Student: The target is L-carnitine dehydrogenase from Rhodobacterales: MPYLSDLMTIKPEWIDYNGHLNMAYYGVFFDVGGDPFTEEMGMGQSYLAETGCTTYAAEFKTRYLQEVHADAKLRVSLRLVDVGPKSFHYIQELIHEDGWVAATGEGITLHVDQSGPKVAPFPEAVKARLDAALAEHQKEPVPDWVGKPMGLRK

The starting minibinder is: MEVYMTEKEILAILRAIAYGMAEKFKGKKDEDNPSPYLVHRSYFELNGYLYTLSVYIDKETGEFSEKYEKEKLPNN

A model of the two together, with the target as the first chain:
Amino acid sequence: MPYLSDLMTIKPEWIDYNGHLNMAYYGVFFDVGGDPFTEEMGMGQSYLAETGCTTYAAEFKTRYLQEVHADAKLRVSLRLVDVGPKSFHYIQELIHEDGWVAATGEGITLHVDQSGPKVAPFPEAVKARLDAALAEHQKEPVPDWVGKPMGLRK
Amino acid sequence: MEVYMTEKEILAILRAIAYGMAEKFKGKKDEDNPSPYLVHRSYFELNGYLYTLSVYIDKETGEFSEKYEKEKLPNN
Repeated sequence: MPYLSDLMTIKPEWIDYNGHLNMAYYGVFFDVGGDPFTEEMGMGQSYLAETGCTTYAAEFKTRYLQEVHADAKLRVSLRLVDVGPKSFHYIQELIHEDGWVAATGEGITLHVDQSGPKVAPFPEAVKARLDAALAEHQKEPVPDWVGKPMGLRK
Repeated sequence: MEVYMTEKEILAILRAIAYGMAEKFKGKKDEDNPSPYLVHRSYFELNGYLYTLSVYIDKETGEFSEKYEKEKLPNN
């Protein structure tokens, strides 16, 4: 089962003159909706202060599928696609309360030691949690839209 | 999806995202990467087009620069 956020509401200031969620704010949902997953992996609010390390979004792709109206409630799913020693590849869906997908997200996150900055290995406990989540998420096939046309390959 | 967004508005969104991420690298050296150094790449897919913004930092000056690309995607 992928990670799934609670339902979130839209703030009035996020609505454009057409009565739709402004496209810049789709990203806010992906970010905010994904924070509890990052915390579950052991990289919550105190992580930077405790370790000097953080996560950085090296790449992110948003694919807009459906407009969203002001009265909508939305949730975010998150699935890991792959986990390396210093990074992970994930996908997200922005899901209307009625079950349809308004947008997809896909990203590469790096683990960074800010003293460099430099890409650094995840701590053992964090890596173990990411690996366990990946194993759970891999029980379902990866969607056909993953990796296209994101410029992540050599 | 039929959305009334100008290319200028799309670019503004891409810039906001990309520079928000790039600020985390501001003023830091990276001896292993070329200069200018790629700090973030954002993609925005809408109505059969892919919009890409790449943001770089010049290791000597600390200044950001960008490369913007627009590409019509093949029909799927």

All structures and binding effects discussed here are predicted, not measured.

Is the binder mutant Ile13→Val a downgrade from the start?

Tutor: Yes, a predicted downgrade. Ile13, in the binder's first helix, rests against the target's Met23 and Ala24. Valine is a carbon shorter and may reach them less well, though the mutant has no reliable bound model to confirm this. The start remains the current lead.

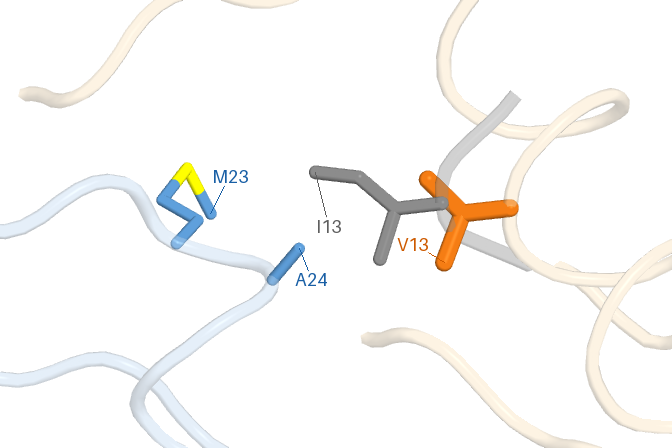
Ile13→Val beside target Met23 and Ala24, with the old side chain gray, the new one orange and target residues blue. Only one of the repeated predictions is pictured each time, with dashes for its possible hydrogen bonds; some don't hold up in repeat predictions, and the text doesn't count them.

Student: How do you rate Phe44→Leu?

Tutor: Most likely beneficial for predicted binding, and it becomes the current lead. On the binder's first strand, phenylalanine touches target Met23 and Tyr64, while leucine keeps only Tyr64. Losing a contact doesn't explain the gain, but a smaller, more flexible hydrophobic side chain may fit more easily.

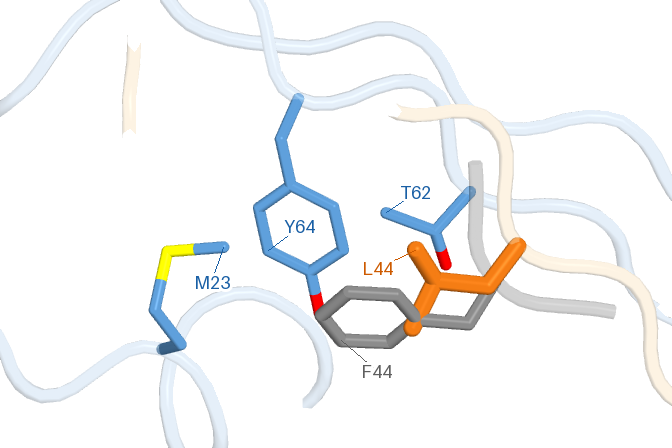
Phe44→Leu with target Met23, Thr62 and Tyr64.

Student: How does binding shift, if at all, with Met1→Ser/Tyr43→Gln?

Tutor: Sharply downward in the prediction, with no dependable placement on the target. The binder's Met1 only grazes target Leu65, Gln66 and Glu67. Its Tyr43, on the first strand, hydrogen-bonds to target Glu59, lies against Lys61, Pro149 and Met150, and pairs its backbone with Phe60 and Thr62. Losing that ring is the likelier cause, but the mutations aren't separated.

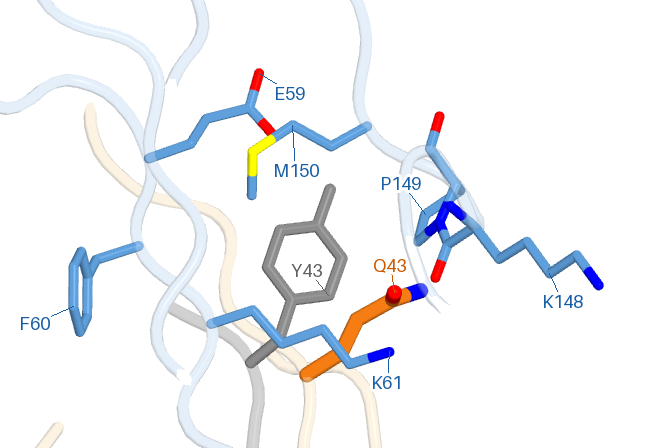
Tyr43→Gln laid onto the earlier design's pose, near target Glu59, Lys61, Pro149 and Met150.

Student: Should Ala22→Arg/Phe25→Tyr count as a downgrade?

Tutor: Yes, it is expected to bind less well. In the first helix, Ala22 brushes target Tyr56, whereas arginine finds no lasting partner. Binder Phe25 meets target Tyr56 and Val112, but tyrosine keeps only Tyr56. Elsewhere, binder Lys24 gains target Tyr56, while binder Val3 and His40 lose their packing against target Glu67 and Glu59, respectively. Added polarity from either mutation may suit this hydrophobic patch poorly.

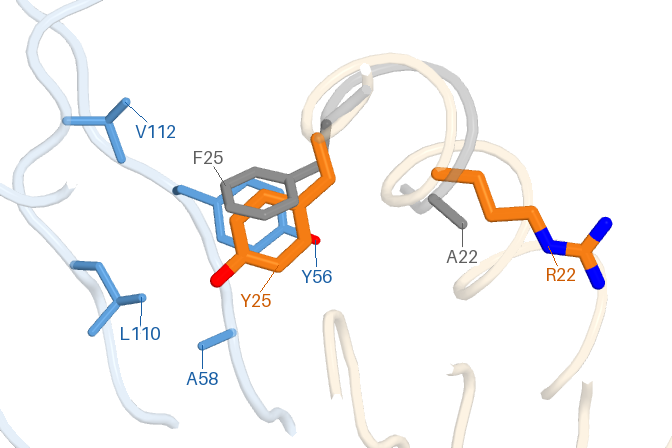
Ala22→Arg/Phe25→Tyr with target Tyr56, Ala58, Leu110 and Val112.

Student: What is your rating of Lys28→Asn/Glu45→Asn?

Tutor: Most likely very harmful, by prediction, and no trustworthy complex emerges. In the current lead, loop residue Lys28 leans on target Val112 and Pro117. Glu45, on the first strand, forms salt bridges with target Lys61 and Arg63 and backbone hydrogen bonds with Thr62 and Tyr64. Short, neutral asparagine cannot replace those charge pairs, although either mutation could contribute.

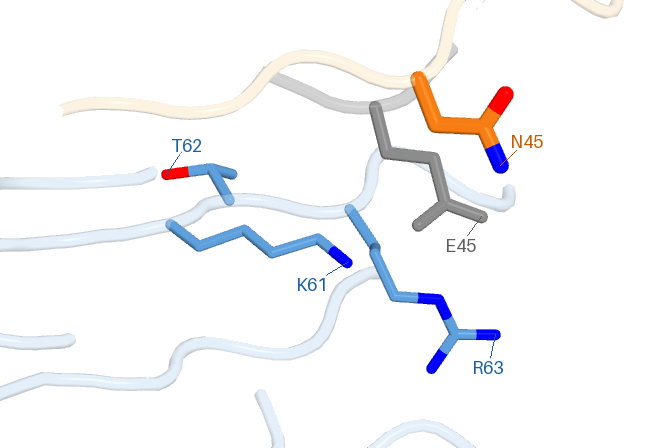
Glu45→Asn laid onto the earlier design's pose, with target Lys61, Thr62 and Arg63.

Student: Does binding move with Lys28→Leu?

Tutor: It is predicted to move upward, making this the current lead. Leucine keeps lysine's contacts with target Val112 and Pro117 and adds Lys118 and Val119. A branched hydrocarbon probably suits these valines and the proline better than a chain with a charged tip.

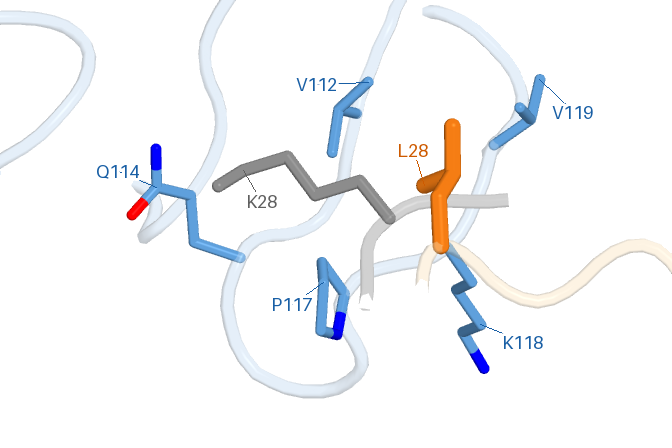
Lys28→Leu with target Val112, Pro117, Lys118 and Val119.

Student: Is Leu46→Gly/Leu50→Ile a step down from there?

Tutor: Yes, a computed step down. Binder position 50, on the second strand, touches target Lys61 with either side chain. Leu46, on the first, skims target Tyr64, while glycine holds no stable contact. Glycine may also loosen the strand, but its effect can't be separated from isoleucine's.

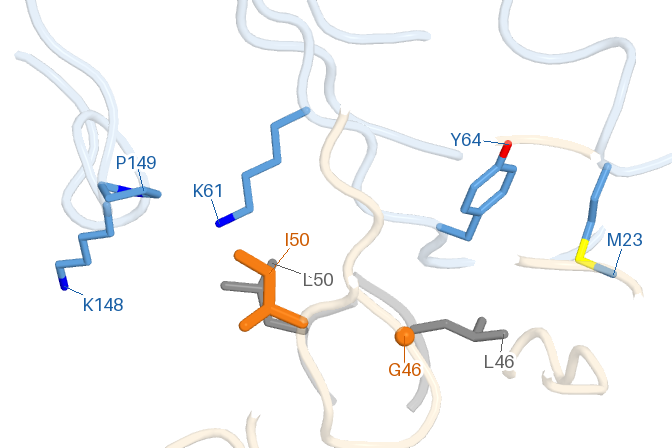
Leu46→Gly/Leu50→Ile with target Met23, Lys61, Tyr64 and Pro149.

Student: How would you rate Met1→Gly/Val3→Leu?

Tutor: Probably beneficial, as modelled, and both mutations join the current lead. In the binder's opening loop, glycine retains just a trace of methionine's contact with target Glu67. Leucine keeps valine's contacts with target Met23, Tyr64, Gln66 and Glu67 and extends to Leu65. Binder Leu46 also settles against target Met23. Fuller packing may help, but neither mutation earns the credit alone.

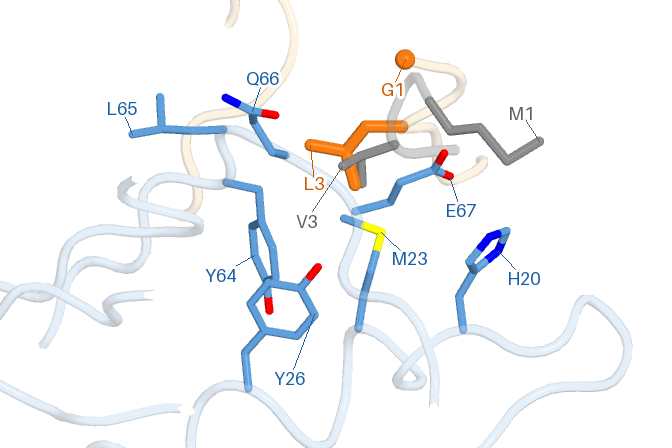
Met1→Gly/Val3→Leu with target Met23, Tyr64, Leu65, Gln66 and Glu67.

Student: What shift, if any, comes with Ile13→Trp?

Tutor: Essentially none is predicted, so isoleucine stays. Both side chains meet target Ala24, and binder Met5 loses target Tyr64. Considering valine's result too, this helix position seems to tolerate extra bulk better than trimming.

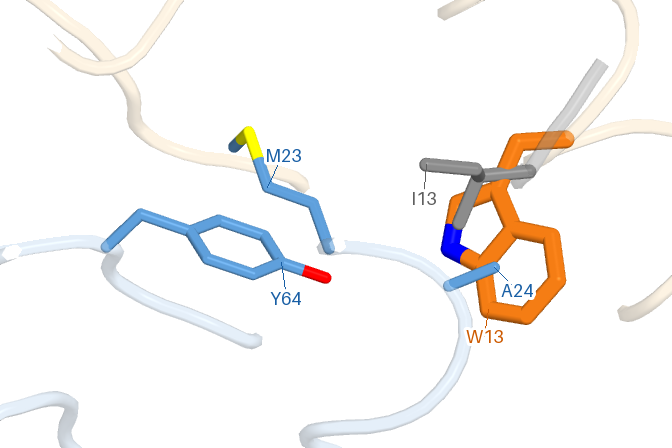
Ile13→Trp with target Met23, Ala24 and Tyr64.

Student: Would Gly27→Val be a downgrade?

Tutor: Yes, a large predicted one. This loop glycine lightly touches target Pro117, and valine sits more firmly against it, while binder Met5 loses target Tyr64. Those contacts hardly explain the size of the drop. The loop may need a backbone shape that glycine adopts easily and branched valine resists.

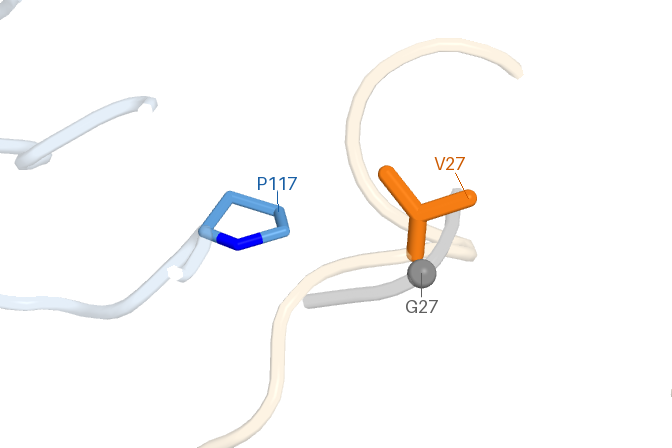
Gly27→Val with target Pro117.

Student: How does Leu46→Tyr rate?

Tutor: Most likely harmful to computed binding. Leucine reaches from the first strand to target Met23, but tyrosine makes no persistent target contact, and binder Ile13 loses target Ala24. The large, rigid ring may be unable to settle where leucine does.

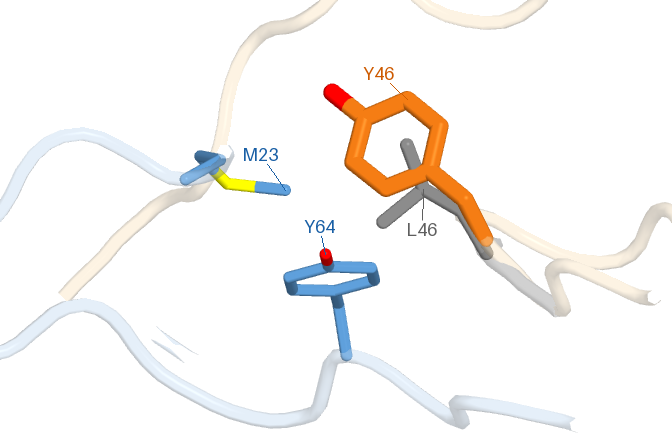
Leu46→Tyr with target Met23 and Tyr64.

Student: Can you tell me how binding shifts with Glu2→Asp/His40→Val?

Tutor: Strongly upward in the prediction, and this becomes the current lead. Either acid at loop position 2 just brushes target Glu67. On the first strand, His40 hydrogen-bonds to the backbone of target Ala57 and Ala58 and lies against Ala58 and Glu59. Valine keeps only the Ala58 packing, but binder Met21 gains target Ala58 and Glu59, and binder Lys29 gains target Lys118. Compact, strand-favoring valine may let the surrounding binder sit closer, though aspartate's share is unknown.

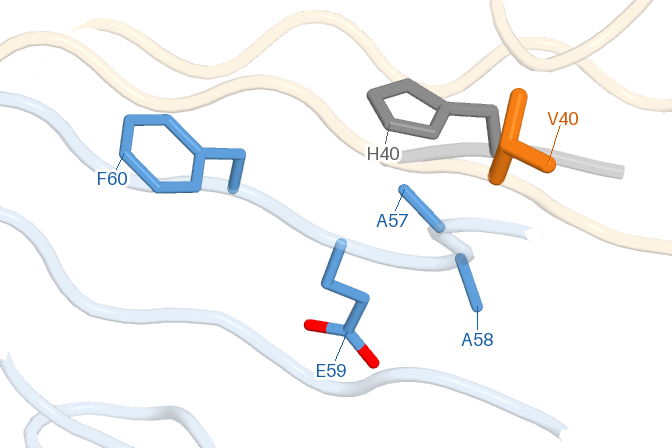
His40→Val with target Ala57, Ala58, Glu59 and Phe60.

Student: Is Leu3→Val/Arg41→Lys a downgrade from that?

Tutor: No, essentially a lateral move in predicted binding, and neither mutation is kept. Valine gives up target Leu65, and target Met23 trades binder Leu46 for binder Ile13. At strand position 41, both residues touch target Glu59 and make backbone hydrogen bonds with Ala58 and Phe60, which may explain the tolerance.

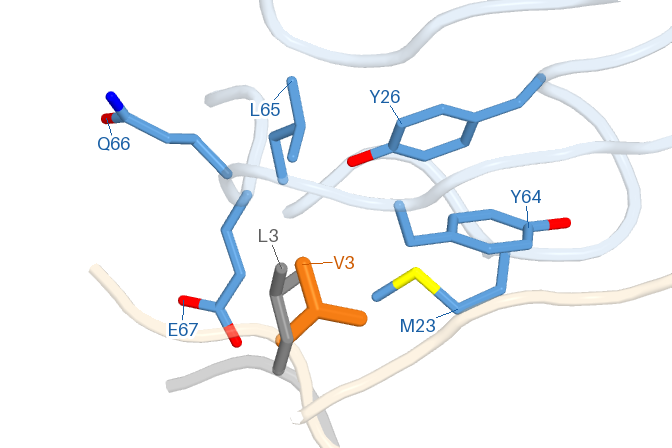
Leu3→Val with target Met23, Tyr64, Leu65, Gln66 and Glu67.

Student: What rating does Leu46→Val get?

Tutor: Most likely neutral, as modelled, so leucine stays. The contact moves from target Met23 to Tyr64. Unlike glycine or tyrosine, valine still holds onto this patch, suggesting that a moderate aliphatic side chain is enough.

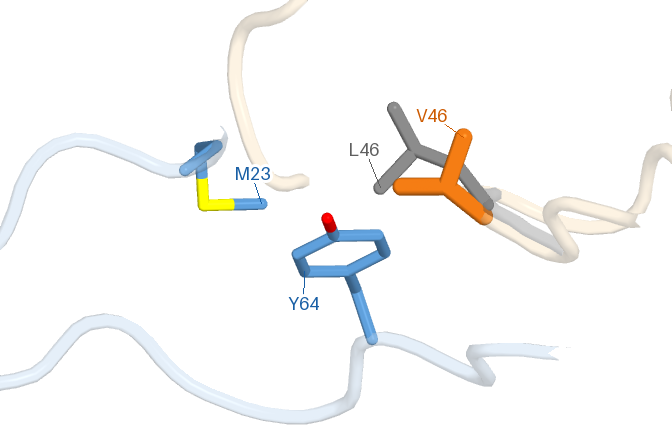
Leu46→Val with target Met23 and Tyr64.

Student: Does Lys24→Gln/Glu69→Arg shift binding?

Tutor: It isn't expected to, and the current lead stands. In the first helix, glutamine rests on target Tyr56 as lysine does, so that contact probably needs no charge. Binder position 69, on the third strand, has no lasting target contact either way.

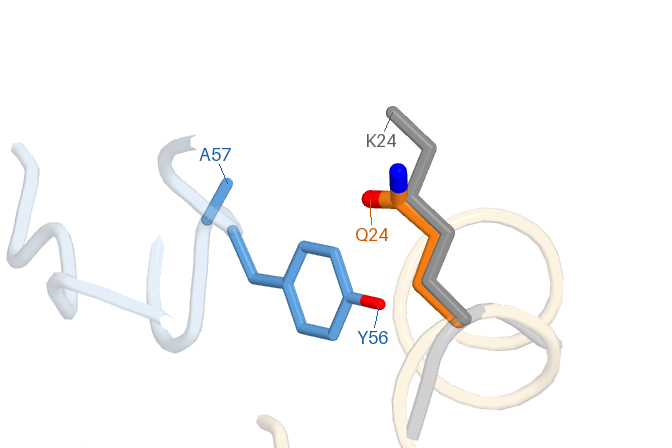
Lys24→Gln with target Tyr56 and Ala57.

Student: Should we consider Asp30→Phe/Arg41→His a downgrade?

Tutor: No, it is predicted to be a sideways move and isn't carried forward. Phenylalanine in the binder's loop meets target Val119 just as aspartate does. Histidine preserves arginine's contact with target Glu59 and its pairing with Ala58 and Phe60, again suggesting that the backbone matters most there.

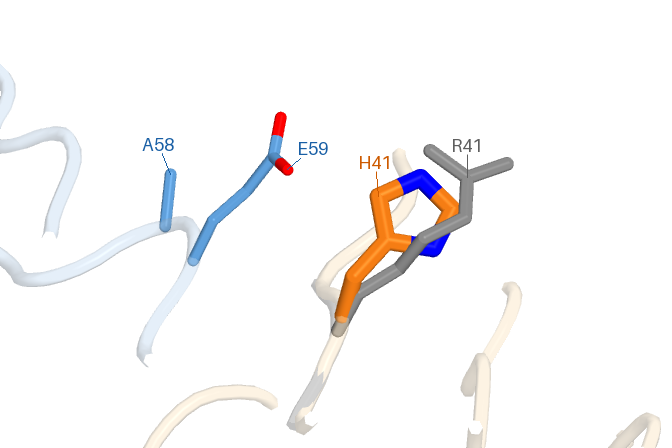
Arg41→His with target Ala58 and Glu59.

Student: How do you rate Tyr43→Lys?

Tutor: Most likely neutral for predicted binding, so tyrosine stays. Lysine loses target Pro149 and Met150 but keeps Lys61 and the backbone pairing with Phe60 and Thr62. It also replaces the hydrogen bond to target Glu59 with a salt bridge. That may offset the lost packing in a way neutral glutamine cannot.

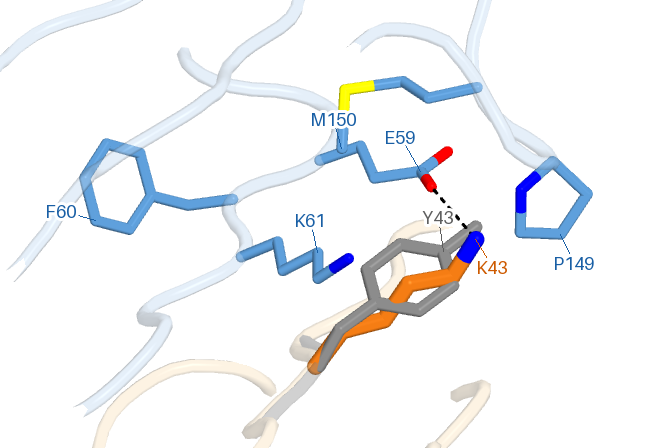
Tyr43→Lys with target Glu59, Lys61, Pro149 and Met150.

Student: Which design comes out best overall?

Tutor: The one carrying Met1→Gly/Glu2→Asp/Val3→Leu/Lys28→Leu/His40→Val/Phe44→Leu, which is predicted to bind far better than the start: GDLYMTEKEILAILRAIAYGMAEKFKGLKDEDNPSPYLVVRSYLELNGYLYTLSVYIDKETGEFSEKYEKEKLPNN

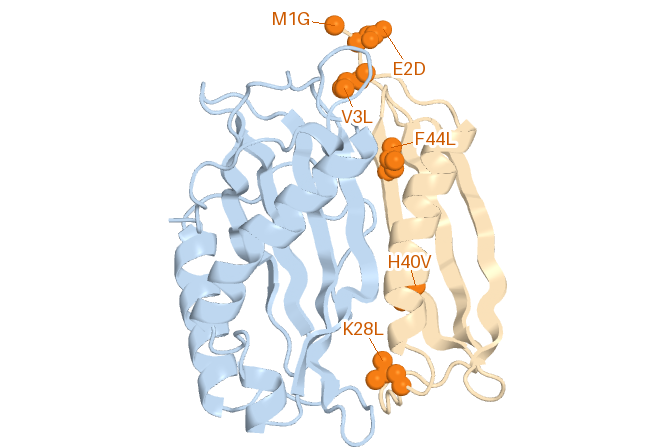
The whole final complex, with the target pale blue, the binder pale orange and side chains that differ from the start as orange spheres.

Student: What does this target want from a binder?

Tutor: The predictions favor a strand whose positions 41, 43 and 45 pair with the target's backbone from Ala58 to Tyr64. Binder position 41 accepts arginine, lysine or histidine, and 43 suits tyrosine or lysine, both engaging target Glu59. Glutamate at 45 complements target Lys61 and Arg63. Between these, modest aliphatic side chains fare well: valine at 40, seen only alongside Asp2, leucine at 44, and leucine or valine at 46.

They also favor hydrophobic packing on both flanks. Binder Phe25 and Leu28 cover the region around target Tyr56, with leucine reaching Val112, Pro117 and Val119. On the other side, binder Leu3 or Val3, Met5 and Ile13 gather around target Met23, Ala24 and Tyr64.

The predictions argue against valine at binder position 13, tyrosine at 46 and especially valine in place of Gly27. With less certainty, because they come in pairs, they also disfavor Met1→Ser/Tyr43→Gln, Lys28→Asn/Glu45→Asn, Ala22→Arg/Phe25→Tyr and Leu46→Gly/Leu50→Ile.